# Designing a minibinder for an Hsp90 activator homologue

The target is the Activator of Hsp90 ATPase homologue 1/2-like C-terminal domain-containing protein from Actinomycetes.

Target sequence: MEDRRQGITELELGTITRTMEIAAPPEIVYEVLSTPGHLVKWWPDGADFTPQAGEIGTLTFGETSACGHAETVPMAVVEADPPQRFAFRWVYDADASAEPGSSLLVTFDIRPGEAEQSSVVTMTEAGFRERGWSEASVQAEYEDHVHGWTTYLPRLTSYAETLVSAA

Starting binder: MSERQRRDYRVARRRLAELERRGIIPPYSPDGSRSVEFDFWRSLDGSRKIVIVVTYRSPSGETFTQRYTVDDLQ

All structures and binding outcomes here are computed, not measured.

## Step 1

Q: The binder's loop residue L44 touches target W43, W90, H145, G148, W149 and Y152, and its neighbour D45 touches Y152. Do L to V at position 44 and D to M at 45 impair predicted binding?

A: Yes, severely, so the starting design remains the running best. No reliable bound structure emerges, and neither mutation can be singled out.

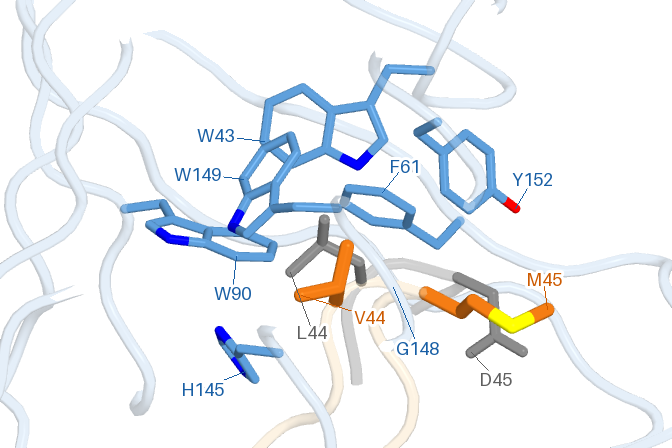
Binder V44 and M45 (orange) replace L44 and D45 (gray) near target W43, W90 and Y152 (blue). The close-ups each come from a single predicted structure, whose polar contacts are dashed; only those that persist from model to model count as bonds in the text.

## Step 2

Q: Binder W41, on strand 1, contacts target Y92, W133, A140 and E141 and hydrogen-bonds to D144, while binder L44 sits among aromatics. True or false: W to Y at position 41 with L to Y at 44 would favor binding.

A: False; predicted binding weakens, and both are dropped. The binder's placement becomes uncertain, possibly because tyrosine crowds the leucine's pocket.

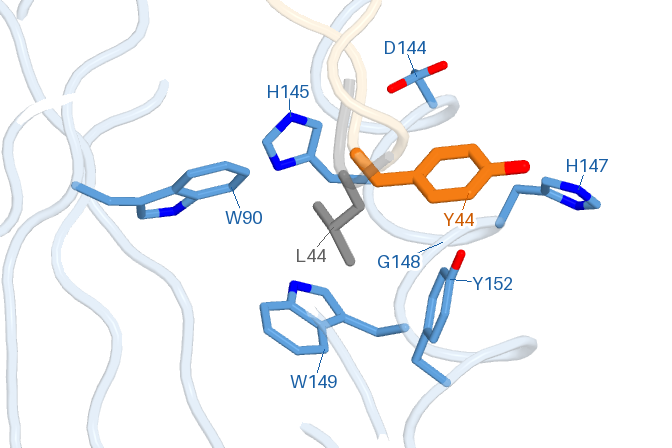
L to Y at binder position 44, near target W90, W149 and Y152.

## Step 3

Q: Binder R42 forms a salt bridge with target E71, touches V73 and Y92, and hydrogen-bonds to Y92's backbone. Would you expect R to A at position 42 to destabilise the complex?

A: No, predicted stability stays about the same, and R42 is retained. Alanine preserves a backbone hydrogen bond to target H145, while binder R7 pairs with E71, perhaps compensating.

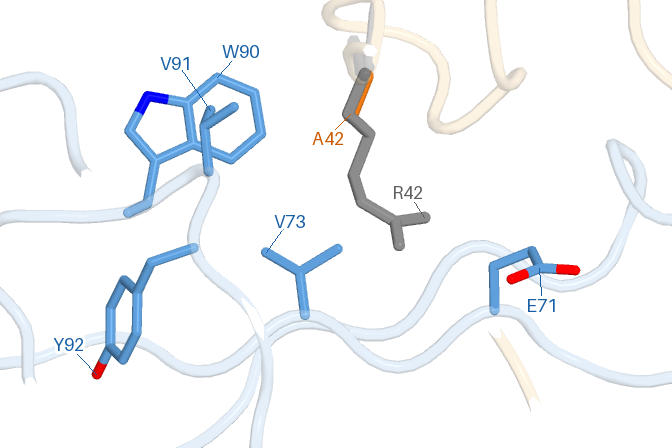
R to A at binder position 42, near target E71, V73 and Y92.

## Step 4

Q: Binder L44 occupies the aromatic pocket, and R67, on strand 3, touches target A136 and hydrogen-bonds to its backbone. Do L to F at position 44 and R to F at 67 impair binding?

A: Yes, predicted binding falls sharply, and neither is kept. No dependable pose shows why, though a ring at 44 may fit poorly.

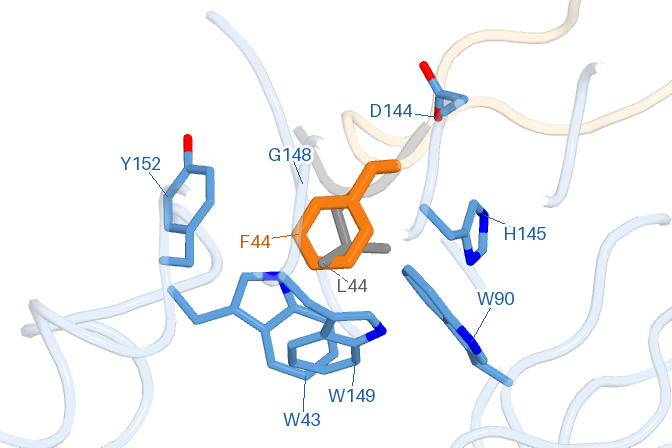
L to F at binder position 44, near target W43, W90 and W149.

## Step 5

Q: Binder D39 touches target W133 and hydrogen-bonds to S137; binder R67 meets target A136. True or false: D to N at position 39 with R to M at 67 would favor binding.

A: True, by prediction, and this becomes the running best. N39 keeps the same contacts, M67 trades the hydrogen bond for packing against target A136 and A140, and binder S2 loses its hydrogen bond to target D95. Methionine may suit these nonpolar helix residues, but either mutation could be responsible.

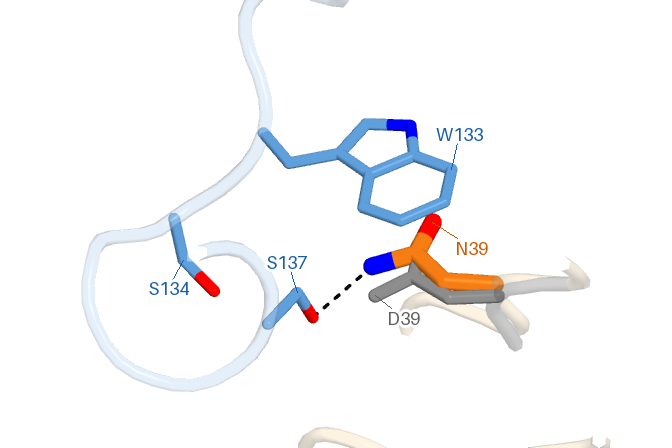
D to N at binder position 39, near target W133, S134 and S137.

## Step 6

Q: Binder W41 rests against target W133, A140, E141 and D144, and binder L44 fills its pocket while hydrogen-bonding through its backbone to target W43. Would you expect W to F at position 41 and L to P at 44 to destabilise the complex?

A: Yes, the modelled complex is greatly destabilised, and both are discarded. No convincing pose appears; proline, which lacks an amide hydrogen and restricts the backbone, may distort the loop.

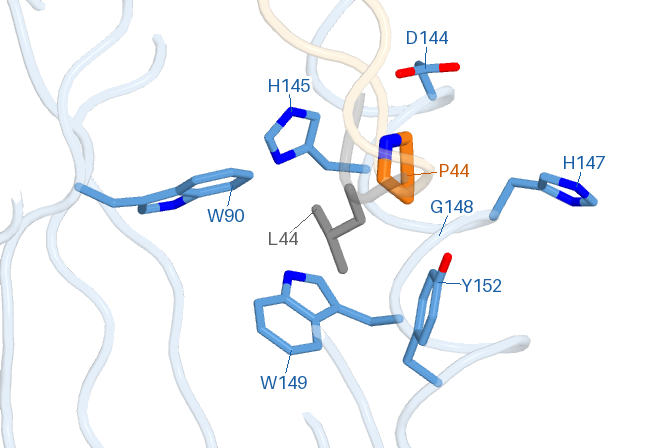
L to P at binder position 44, overlaid on the earlier pose near target W90, H145 and W149.

## Step 7

Q: Binder D45 only grazes target F61 and Y152. Does D to F at position 45 impair binding?

A: No, it improves predicted binding and joins the running best. F45 lies against target H147, G148, T151 and Y152, although binder R4 loses a salt bridge to target E71. The ring probably covers helix surface left open by G148, which has no side chain.

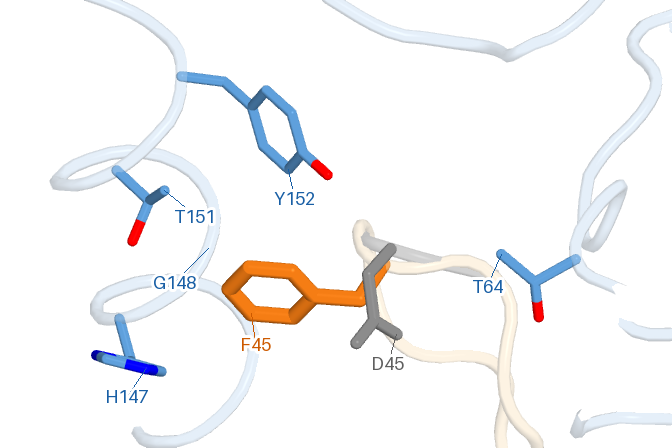
D to F at binder position 45, near target H147, G148, T151 and Y152.

## Step 8

Q: Binder L44 still nestles among target W43, W90, W149 and Y152. True or false: L to F at position 44 alone would favor binding.

A: False; predicted binding is far weaker, so leucine stays. The bound arrangement is unresolved, but the pocket apparently cannot accommodate a larger, flat side chain despite its aromatic lining.

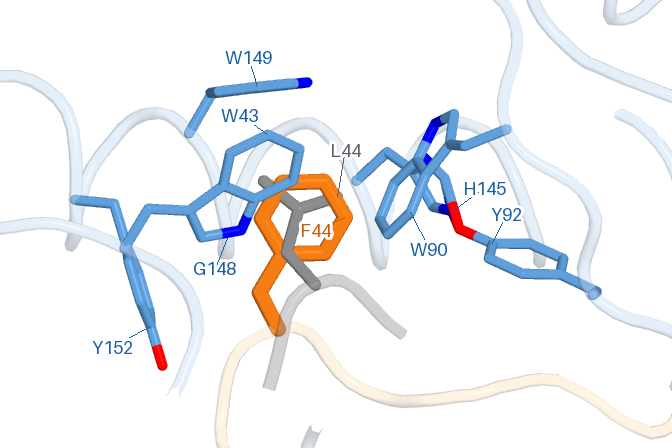
L to F at binder position 44, near target W43, W90 and Y152.

## Step 9

Q: Binder V53, on strand 2, touches target A136, while binder L44 holds the pocket. Would you expect L to A at position 44 and V to Y at 53 to destabilise the complex?

A: Yes, predicted stability drops steeply, and neither carries forward. There is no trustworthy pose; alanine may leave a cavity, or tyrosine may crowd the target helix.

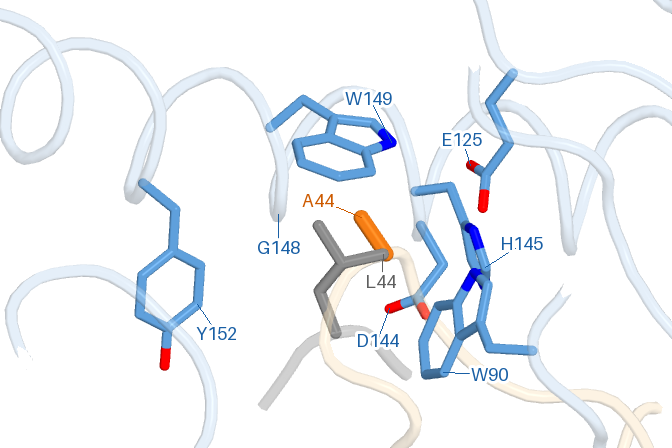
L to A at binder position 44, overlaid on the earlier pose near target W90, W149 and Y152.

## Step 10

Q: Binder W41 contacts target W133, A140 and E141 and hydrogen-bonds to D144; binder M67 touches target A136 and A140. Do W to F at position 41 and M to V at 67 impair binding?

A: No, predicted binding improves, and both enter the running best. F41 keeps the packing without the hydrogen bond, V67 only brushes A136, and binder R42 gains contact with target F61. Ring packing at 41 seems to matter more than that bond, though neither mutation is isolated.

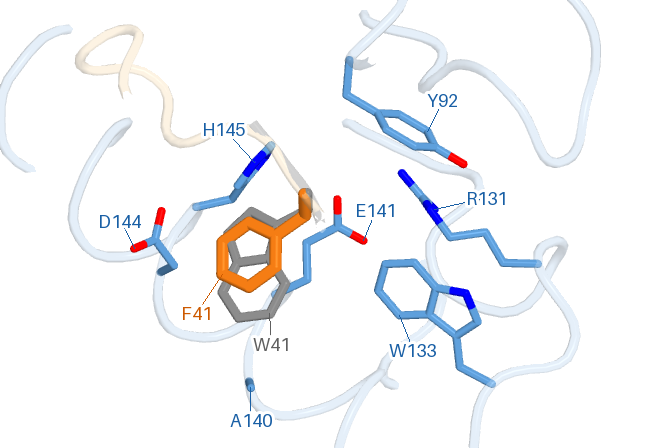
W to F at binder position 41, near target W133, A140, E141 and D144.

## Step 11

Q: The binder's helix residue R4 salt-bridges target D93 and touches D95; binder N39 hydrogen-bonds to target W133 and S137. True or false: R to V at position 4 with N to Y at 39 would favor binding.

A: False; predicted binding is much poorer, and both are dropped. V4 scarcely reaches D95, Y39 meets target W133, S134 and S137 without hydrogen bonds, and binder E37 loses its own to S134 and S137. Lost polar contacts at either site could explain this.

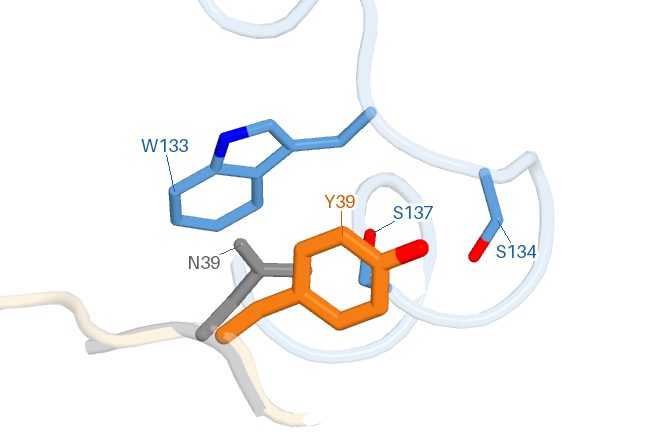
N to Y at binder position 39, near target W133, S134 and S137.

## Step 12

Q: Binder F41 sits against target W133, A140, E141 and D144. Would you expect F to D at position 41 to destabilise the complex?

A: Yes, a large loss is predicted, so F41 stays. No credible pose remains. Aspartate probably sacrifices the ring's packing and repels E141 and D144.

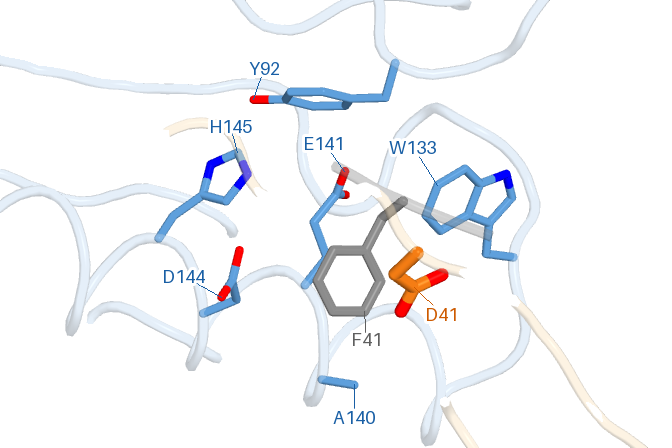
F to D at binder position 41, near target W133, E141 and D144.

## Step 13

Q: R15, on the binder's helix, makes no lasting target contact. Does R to E at position 15 impair binding?

A: No; predicted binding is essentially intact, and the running best stands. E15 also lacks steady contacts, which probably explains why charge reversal matters little.

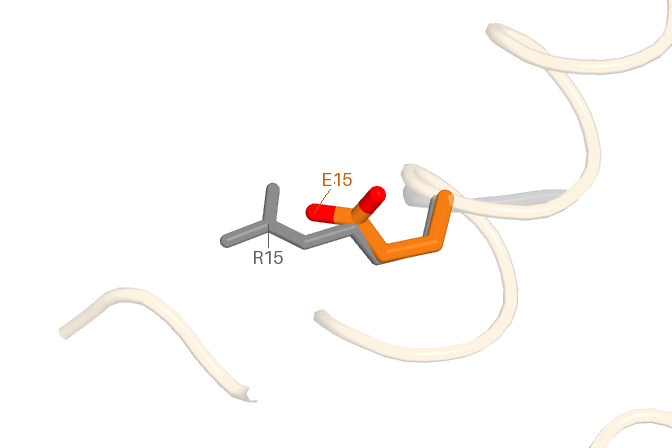
R to E at binder position 15, with no target residue nearby.

## Step 14

Q: Binder T65 and D71, on strand 3, have no consistent target partners. True or false: T to I at position 65 with D to P at 71 would favor binding.

A: False; predicted binding hardly changes, and neither is kept. I65 skims target A136, P71 stays unengaged, and binder K49 gains a salt bridge to target D144, apparently with little net benefit.

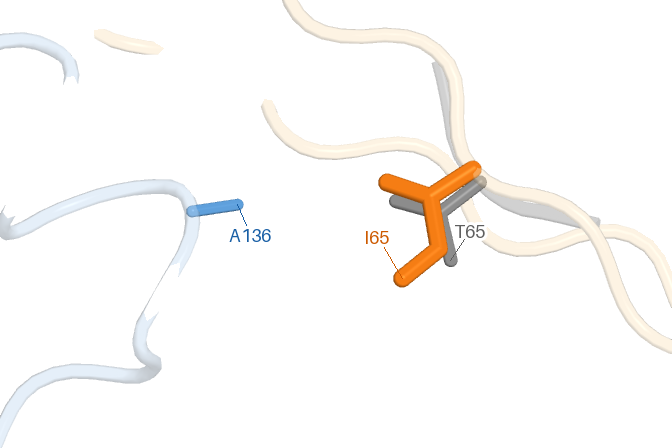
T to I at binder position 65, near target A136.

## Step 15

Q: Binder S47, on strand 2, lacks persistent target contact. Would you expect S to R at position 47 to destabilise the complex?

A: No, predicted stability is similar, and S47 stays. R47 finds no steady partner. Binder R42 loses contact with target F61 and binder S43 its hydrogen bond to target D144, suggesting these interactions are dispensable.

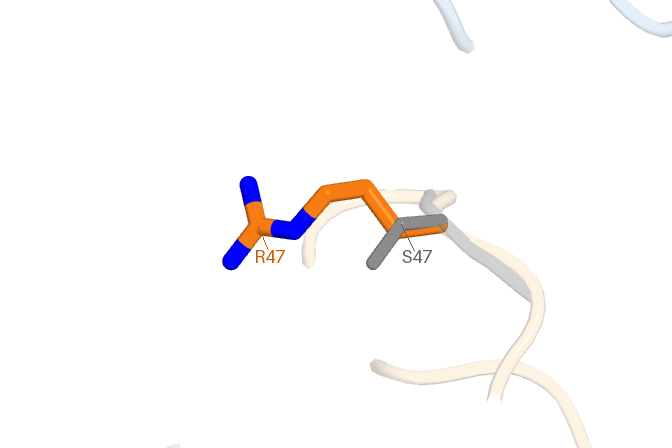
S to R at binder position 47, with no target residue nearby.

## What the target wants

The best design comes from step 10 and carries N39, F41, F45 and V67. It is predicted to bind far better than the start, with a confidently modelled interface.

Final binder: MSERQRRDYRVARRRLAELERRGIIPPYSPDGSRSVEFNFFRSLFGSRKIVIVVTYRSPSGETFTQVYTVDDLQ

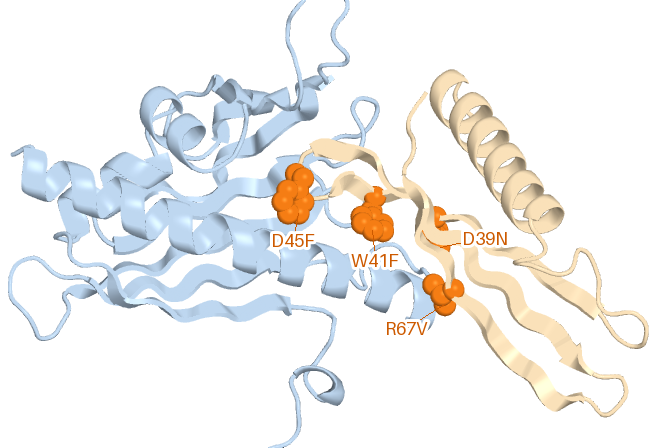
The final complex, with the target pale blue, the binder pale orange and changed side chains as orange spheres.

The predictions favor leucine at binder position 44, in the pocket lined by target W43, W90, W149 and Y152. They favor phenylalanine at binder 45, over target G148, and an aromatic ring at binder 41, against target W133 and A140.

Around this core, they support keeping binder E37 and N39 hydrogen-bonded near target S137, and binder R4 paired with target D93, though these roles are not separated. Binder positions 15, 42 and 47 tolerate the changes tried.

The predictions argue against an acid at 41 and against replacing L44. Every variant lacking that leucine fares worse, although only phenylalanine is tested alone.